# Designing a minibinder for a GNAT family N-acetyltransferase

The target is a GNAT family N-acetyltransferase from the Terrabacteria group.

Target sequence: MLENIIPDRCFMLLTDDSGTVLACGLGVLEGEYLGLFNIVTQEKFRNQGYGAKLIKNLLHWGKENGAKNSYL

Starting binder sequence: MRIYALVVRDDGTIEILRGAVSKKEARRLFRQMARAFRKQGRRRGAGSARARLAEAELDELIRRAIERGDIDEDDVDDDLDDFAAPTPIRIIS

Predicted complex (target, then binder):
Amino acid sequence: MLENIIPDRCFMLLTDDSGTVLACGLGVLEGEYLGLFNIVTQEKFRNQGYGAKLIKNLLHWGKENGAKNSYL
Amino acid sequence: MRIYALVVRDDGTIEILRGAVSKKEARRLFRQMARAFRKQGRRRGAGSARARLAEAELDELIRRAIERGDIDEDDVDDDLDDFAAPTPIRIIS
């Protein structure tokens, strides 16, 4: 019998020091798996590493909360 | 660079990571995230449907956080509503 687990969700935002939104995304932790969804970098901020930095922080959050695997 | 997050736990509890910013600024930031998901949701495909669901959930979570006082509008702009309303004076005829 599979038990349904309500997943933790992390809506994460990355800004510069002035409060300008650079990237955002969603992490969903299901058991030991962290899914990354809706990763958005504004077009004028693309190719500056902000999406990767957001993903790194979501992975960190997931690891702190029990994730051992991740997928995009 | 700064990180902000709104985390929903498996029991429905909301946790907010806003650092040193005010509750009003946190609300503004999370609203901007919801708008980004809305824009993504206008695209075709399964990712757009997920983005629309994410936007709707985030909007609801922001509203609940405000009602609970976790993201409150008690900043300076809201304090401008502290102007005392004039007390009406009525002449009884």
């Amino acid at each position: 019998m599979l038990e349904n687990i309500i997943p933790d969700r992390c809506f994460m935002l990355l800004t510069d020091d002035s409060g300008t939104v650079l990237a955002c995304g969603l992490g969903v932790l299901e058991g030991e798996y962290l899914g990354l969804f809706n990763i958005v970098t504004q077009e004028k901020f693309r190719n500056q590493g902000y999406g990767a930095k957001l993903i790194k922080n979501l992975l960190h959050w997931g690891k702190e909360n029990g994730a051992k695997n991740s997928y995009l | 660079m700064r990180i902000y997050a709104l985390v929903v736990r498996d029991d429905g509890t909301i946790e907010i990571l806003r650092g040193a910013v005010s509750k009003k600024e946190a609300r503004r930031l999370f609203r901007q995230m919801a708008r980004a998901f809305r824009k993504q949701g206008r695209r075709r495909g399964a990712g757009s449907a997920r983005a629309r669901l994410a936007e709707a959930e985030l909007d609801e979570l922001i509203r609940r956080a405000i009602e609970r006082g976790d993201i409150d509008e008690d900043d300076v702009d809201d304090d401008l509503d502290d102007f005392a309303a004039p007390t009406p004076i009525r002449i009884i005829s």

All structures and outcomes here are computed predictions, and none has been tested experimentally.

## Variant 1

Q: The starting binder is the first template, meaning the best design so far. What follows from changing its M to I at position 1, L to N at position 29 and F to S at position 37?

A: The variant is far less likely to bind, by the model, and has no reliable placement. In the template, M1 lies against target L14, L22, Y50 and K53, L29 meets target L13, and F37 covers target F11, C24, G25 and N38. Small polar replacements probably strip hydrophobic cover from the first helix, though no substitution is isolated.

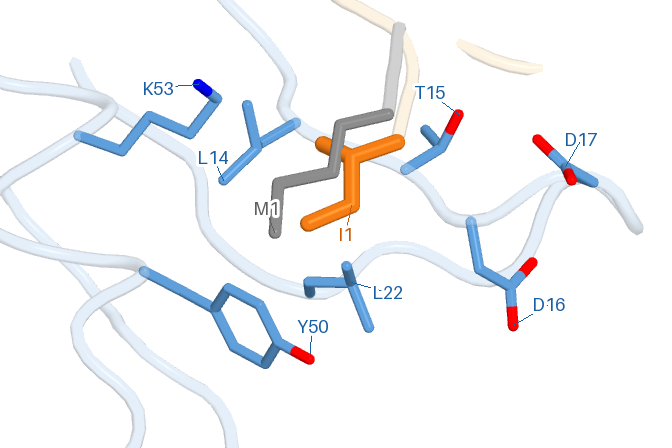
M to I at position 1 near target L14, L22, Y50 and K53, with the old side chain gray, the new one orange and target residues blue. In every panel, a dashed line is a polar contact in that particular model; only those that persist from model to model count as bonds in the text.

## Variant 2

Q: How does the binder fare with L to V at position 29 and S to N at position 93?

A: It comes out far behind in the prediction. Binder V29 still reaches target L13, and N93, previously free, grazes target L72. However, binder Y4 loses target L13, M33 loses target C24, and R28 loses its hydrogen bond to the target G19 backbone. The shorter side chain at 29 may unsettle its neighbors.

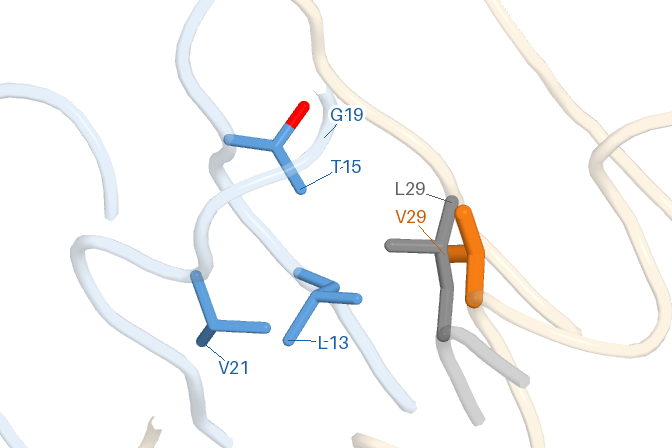
L to V at position 29, with target L13, T15, G19 and V21.

## Variant 3

Q: What about V to M at position 7 and R to H at position 9, in the first strand?

A: The pair is predicted to be very harmful, leaving the binding mode uncertain. Template V7 nestles against target C10 and W61, while R9 forms a salt bridge with target D8 and a hydrogen bond to target N65. Methionine may crowd the site, and the shorter, mostly neutral histidine is a poor stand-in for arginine.

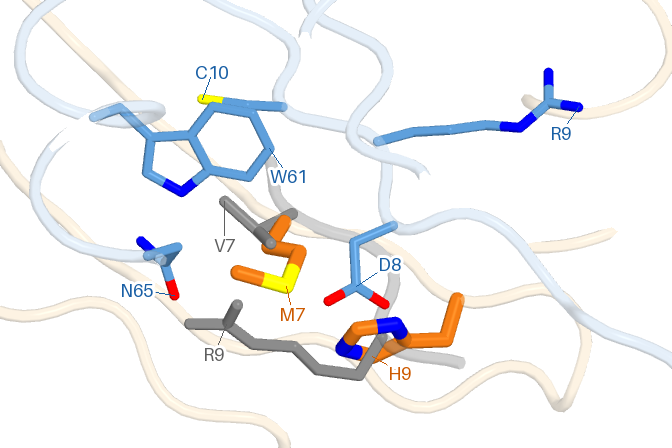
V to M at position 7 and R to H at position 9, with target D8, C10, W61 and N65.

## Variant 4

Q: What is the effect of M to H at position 33 with L to I at position 58?

A: These substitutions are expected to hurt badly, and no dependable complex emerges. Template M33 spreads over target F11, M12, L13 and C24, and L58 also meets target F11. A rigid, polar histidine likely suits this greasy patch poorly, although the altered branching at 58 could contribute.

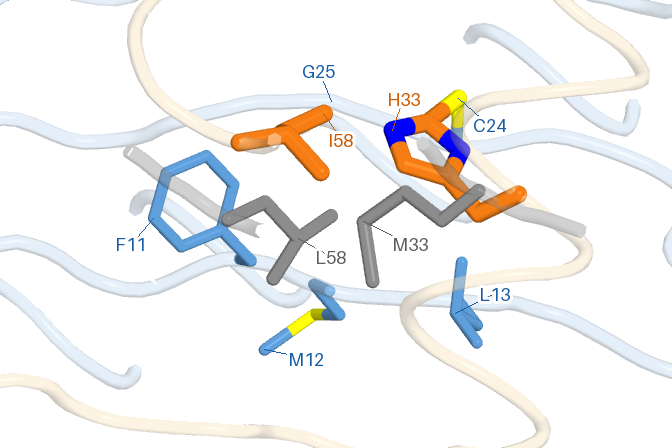
M to H at position 33 and L to I at position 58, with target F11, M12, L13 and C24.

## Variant 5

Q: Where do I to L at position 3, R to Y at position 50 and E to K at position 57 leave the design?

A: Far behind in the prediction, without a trustworthy docking. Template I3 touches target M12, L14 and N57, R50 leans on target F37, and E57 lies by target F11 and forms a salt bridge with target R9. Turning that attraction into repulsion is a plausible cause, though it is not tested alone.

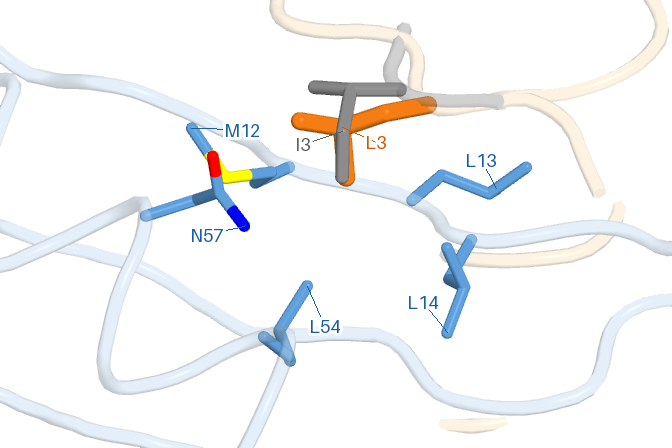
I to L at position 3, with target M12, L14 and N57.

## Variant 6

Q: What happens with Y to T at position 4 and A to S at position 54?

A: By the model, binding becomes much less likely, with no settled arrangement. Template Y4 pairs its backbone with target L13 and rests against target L13 and T15. Binder A54 only skims target F11, L26 and N38. Losing the ring may expose the strand, while serine adds a hydroxyl near nonpolar groups.

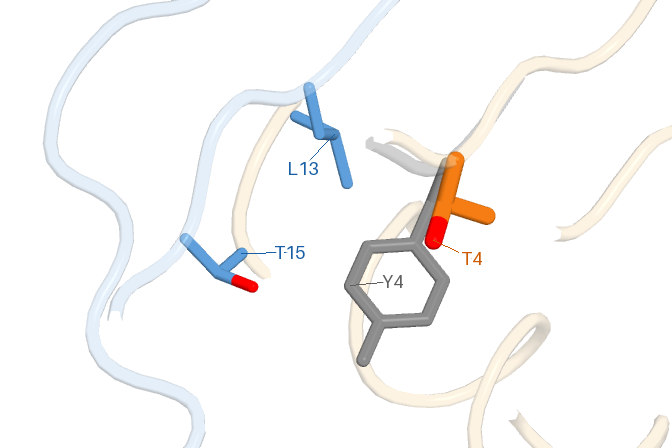
Y to T at position 4, with target L13 and T15.

## Variant 7

Q: What does D to L at position 70, in a binder loop, do?

A: It is predicted to be helpful, and the variant becomes the template. Neither residue keeps any lasting contact with the target, so contacts do not explain the gain. An effect on the binder's own fold is possible.

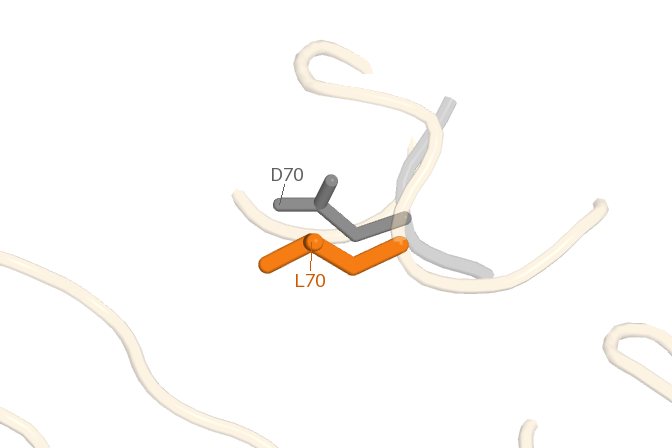
D to L at position 70, with no target residue close enough to be drawn.

## Variant 8

Q: How do D to G at position 10 and Q to I at position 40 compare with the template?

A: They come out ahead in the prediction, and both are carried forward. Binder D10 sits close to the similarly charged target D8, and glycine removes that pairing while keeping the backbone hydrogen bond. Binder I40 gives up glutamine's hydrogen bond to target N38 but stays against target V40. Either reduced repulsion or a better hydrophobic match could be responsible.

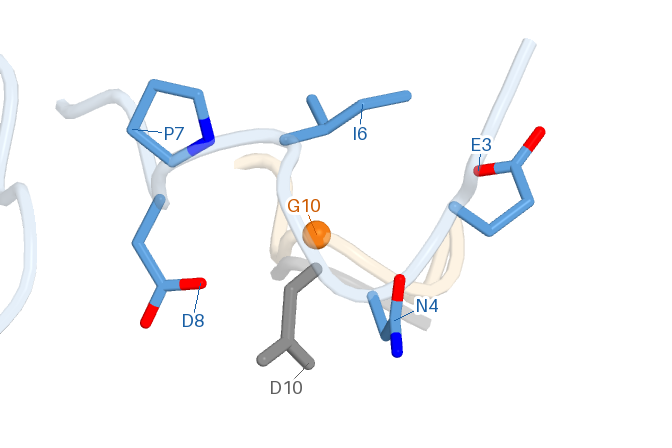
D to G at position 10, with target I6, P7 and D8.

## Variant 9

Q: What results from V to D at position 8, I to N at position 89 and R to F at position 90?

A: The variant is more likely to bind, by the model, and becomes the template. Binder positions 89 and 90 previously have no stable partner. Now F90 lies across target V21, V40, T41 and Q42, while N89 and I91 form backbone hydrogen bonds with target E43 and T41, respectively. Binder D8 keeps the backbone pairing with target R9. The newly engaged C-terminal strand probably drives the gain, but the substitutions share the credit.

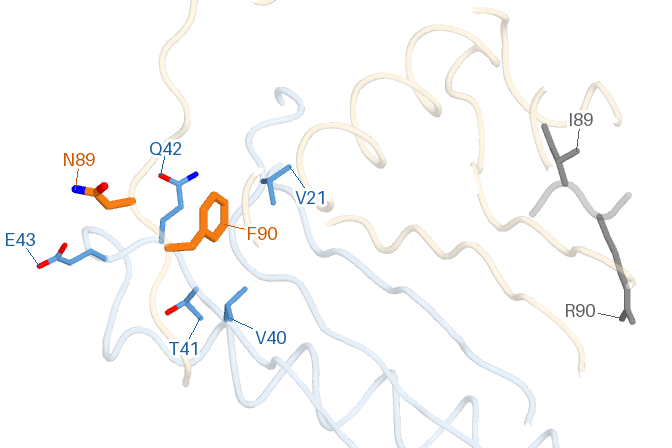
R to F at position 90 and I to N at position 89, with the old binder laid onto the new pose beside target V21, V40, Q42 and E43.

## Variant 10

Q: What follows from L to E at position 6, D to G at position 8 and L to F at position 61?

A: The combination is predicted to be very harmful, and the binder cannot be placed with confidence. Template L6 and D8 pair through their backbones with target F11 and R9, and L61 touches target F11. A new charge and a flexible glycine may destabilize the strand, or the larger ring may not fit.

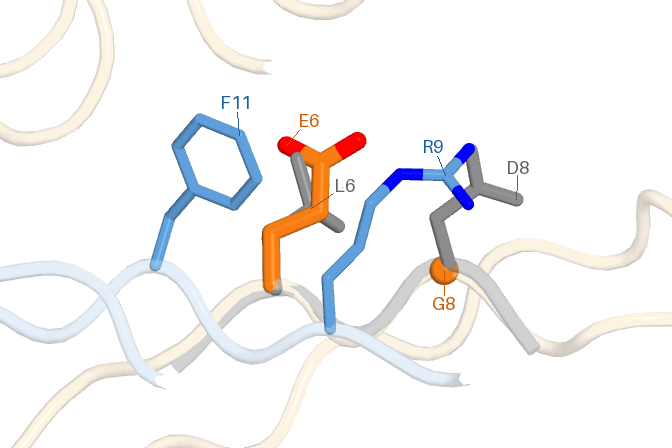
D to G at position 8 and L to E at position 6, with target R9 and F11.

## Variant 11

Q: How does the binder fare with M to H at position 1, A to V at position 5 and Q to M at position 32?

A: It falls far behind in the prediction. Binder H1 keeps target Y50 but loses methionine's contacts with target L14, L22, K53 and D17. Binder V5 still meets target M12, while position 32 switches from target V21 to L13, which binder L29 and F30 no longer reach. A poorer N-terminal fit and a disturbed helix are both plausible causes.

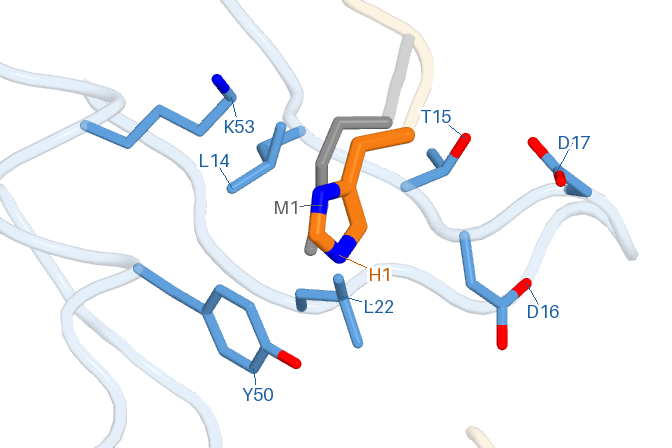
M to H at position 1, with target L14, D17, L22, Y50 and K53.

## Variant 12

Q: What about L to A at position 29 with R to I at position 50?

A: This pair is expected to hurt. Binder A29 scarcely reaches target L13, and I50 only brushes target F37, both of which the longer originals contact firmly. Binder R2 also loses its salt bridge with target D17. Every replacement of L29 appears in a losing variant, suggesting that leucine fits best, although it never changes alone.

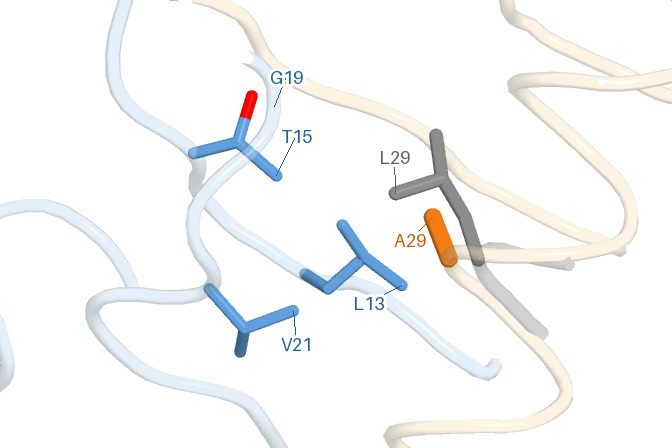
L to A at position 29, with target L13, T15, G19 and V21.

## Variant 13

Q: What is the effect of I to T at position 3, V to T at position 7 and F to M at position 30?

A: The model makes this variant less likely to bind. Binder T3 stays against target M12 and L14 and hydrogen-bonds to target N57, while T7 remains by target C10 and W61. Binder M30 largely lets go of target L13, and N89 loses its backbone bond to target E43. Weaker hydrophobic contact at 7 or 30 may outweigh the new hydrogen bond.

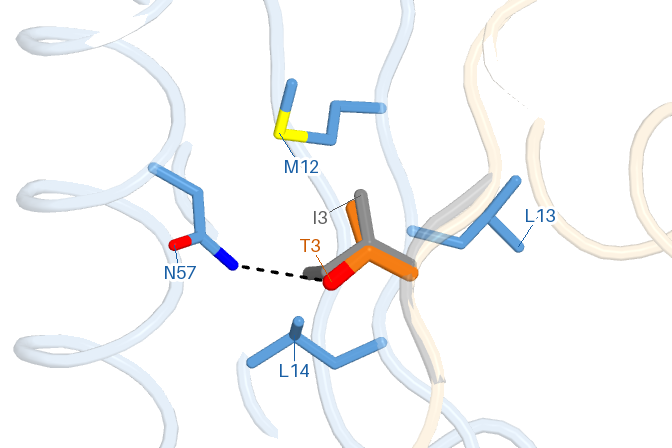
I to T at position 3, with target M12, L13, L14 and N57.

## Variant 14

Q: What does I to A at position 3 do alone?

A: It is predicted to be harmless but no better, so the template stays. Alanine loses target M12 and only grazes target L14 and N57. Isoleucine's contacts therefore seem dispensable, which points toward the other substitutions in variants 5 and 13.

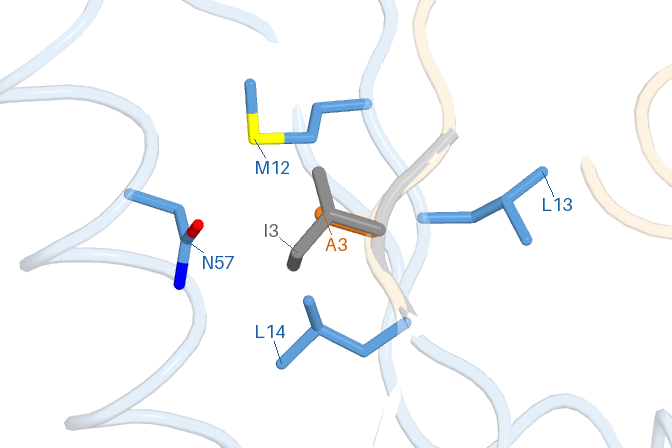
I to A at position 3, with target M12, L13, L14 and N57.

## Variant 15

Q: What results from R to T at position 50 and S to L at position 93?

A: The variant comes out level in the prediction and is not kept. Binder T50 retains target F37 and adds target N38. Binder L93 trades serine's hydrogen bond to target T41 for nonpolar contact with target T41 and G51, while keeping the backbone pairing with target I39. That pairing may matter more than the side chain.

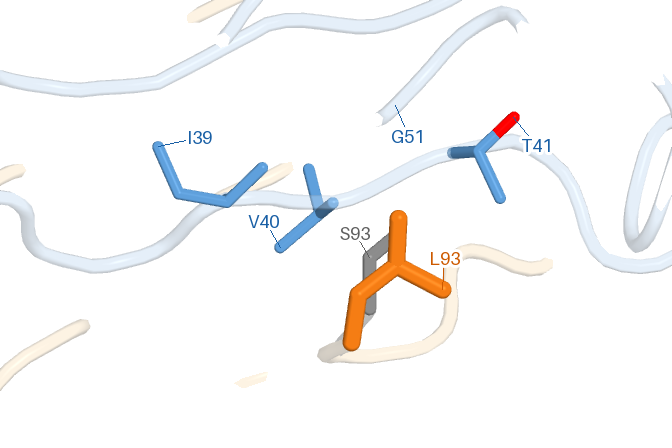
S to L at position 93, with target I39, V40, T41 and G51.

## Variant 16

Q: What happens with F to H at position 37 and L to D at position 58?

A: They are expected to hurt severely, and the binder shifts on the target. Both original residues contact target F11, and neither replacement does. Binder H37 keeps target C24, G25 and N38, while D58 moves to target L59 and forms a salt bridge with target K63. That bridge apparently cannot make up for the lost hydrophobic contact.

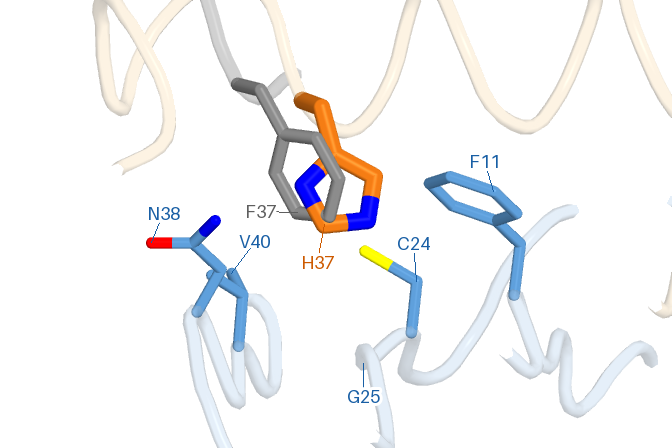
F to H at position 37, with target F11, C24, G25 and N38.

## Variant 17

Q: How does I to K at position 3 compare with the template?

A: It is predicted to be harmless, with no gain, and the template stands. Lysine's long carbon chain keeps the contacts with target M12, L14 and N57, and it adds a hydrogen bond to that asparagine. Binder M1 loses its backbone bond to target D17. Position 3 again appears tolerant.

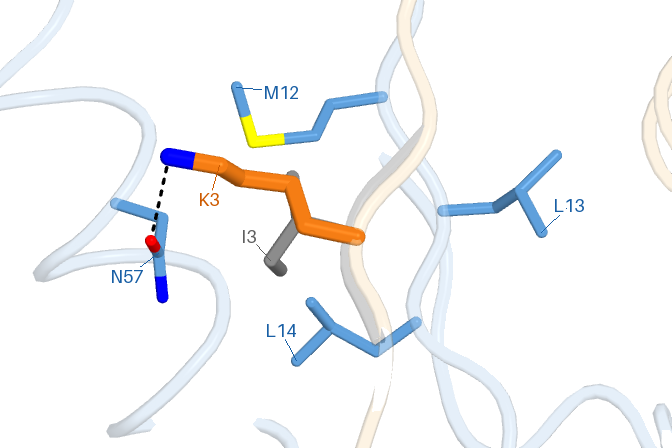
I to K at position 3, with target M12, L13, L14 and N57.

## Variant 18

Q: Where do L to Y at position 61 and I to Y at position 92 leave the design?

A: It is much less likely to bind, by the model. Binder Y61 loses leucine's contact with target F11, Y92 only skims target V40 where isoleucine sits snugly, and S93 loses its backbone pairing with target I39. The rings may be too bulky, consistent with the variant carrying F61, though neither is isolated.

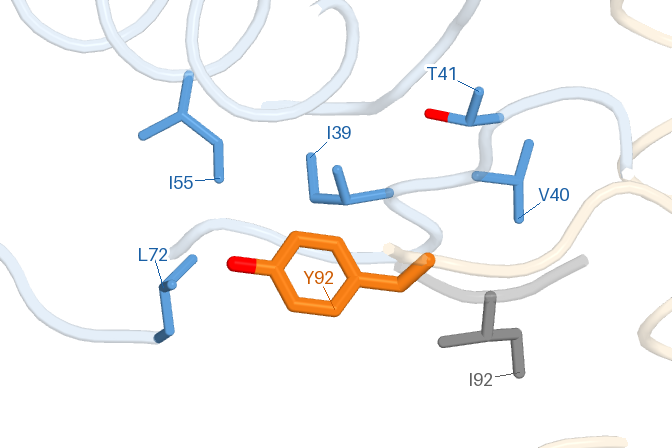
I to Y at position 92, with target I39, V40 and T41.

## Variant 19

Q: What follows from A to F at position 20 and S to N at position 93?

A: The prediction shows essentially no change, and neither is kept. Binder position 20 stays clear of the target, and N93 reproduces serine's bonds to target I39 and T41. This casts suspicion on V29 in variant 2, although that template is different.

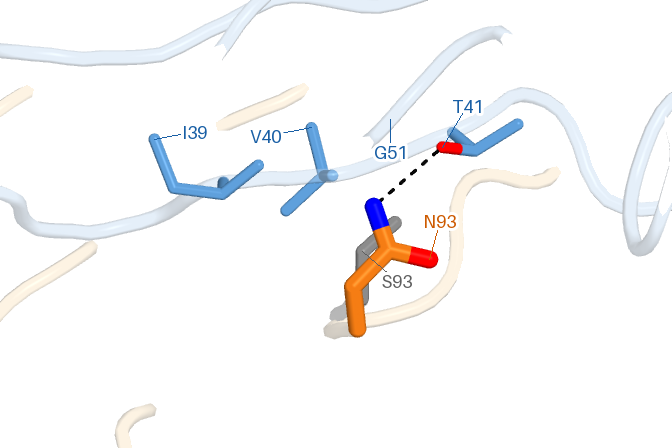
S to N at position 93, with target I39, V40, T41 and G51.

## What this target wants

The best design is variant 9, which also carries the substitutions from variants 7 and 8. It comes out far ahead of the start in the prediction, with a confidently modelled interface.

Final binder sequence: MRIYALVDRGDGTIEILRGAVSKKEARRLFRQMARAFRKIGRRRGAGSARARLAEAELDELIRRAIERGLIDEDDVDDDLDDFAAPTPNFIIS

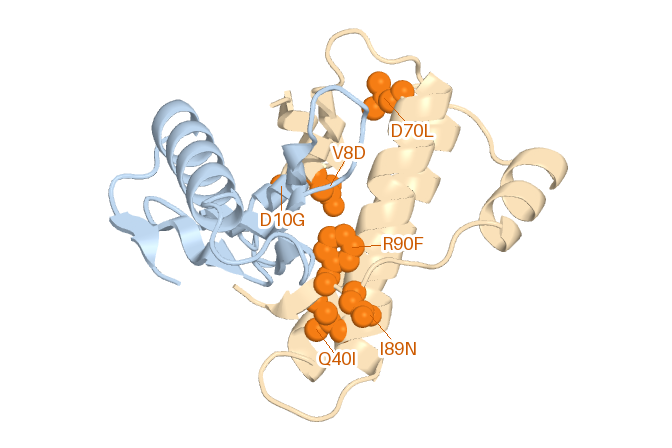
The whole final complex, with the target pale blue, the binder pale orange and side chains that differ from the start as orange spheres.

The predictions favor a binder that pairs with two target strands. Binder positions 2, 4, 6 and 8 form backbone bonds along target R9 to T15, and positions 89, 91 and 93 do so along target I39 to E43, supported by aromatic F90 and aliphatic I92.

They also favor hydrophobic cover over target F11 and L13, from binder Y4, L29, F30, M33, F37, L58 and L61, with M1 against target L14 and Y50 and V7 against target W61. The preferred charges are complementary: binder R2 with target D17, binder R9 with target D8, and binder E57 with target R9. Binder positions 3 and 93 appear to accept varied side chains.

Since most substitutions come in groups, the cautions are inferences. The predictions argue against polar or smaller residues in the hydrophobic patch, aromatic rings at binder positions 61 and 92, reversing the charge at binder position 57, and an acid at binder position 10 beside target D8.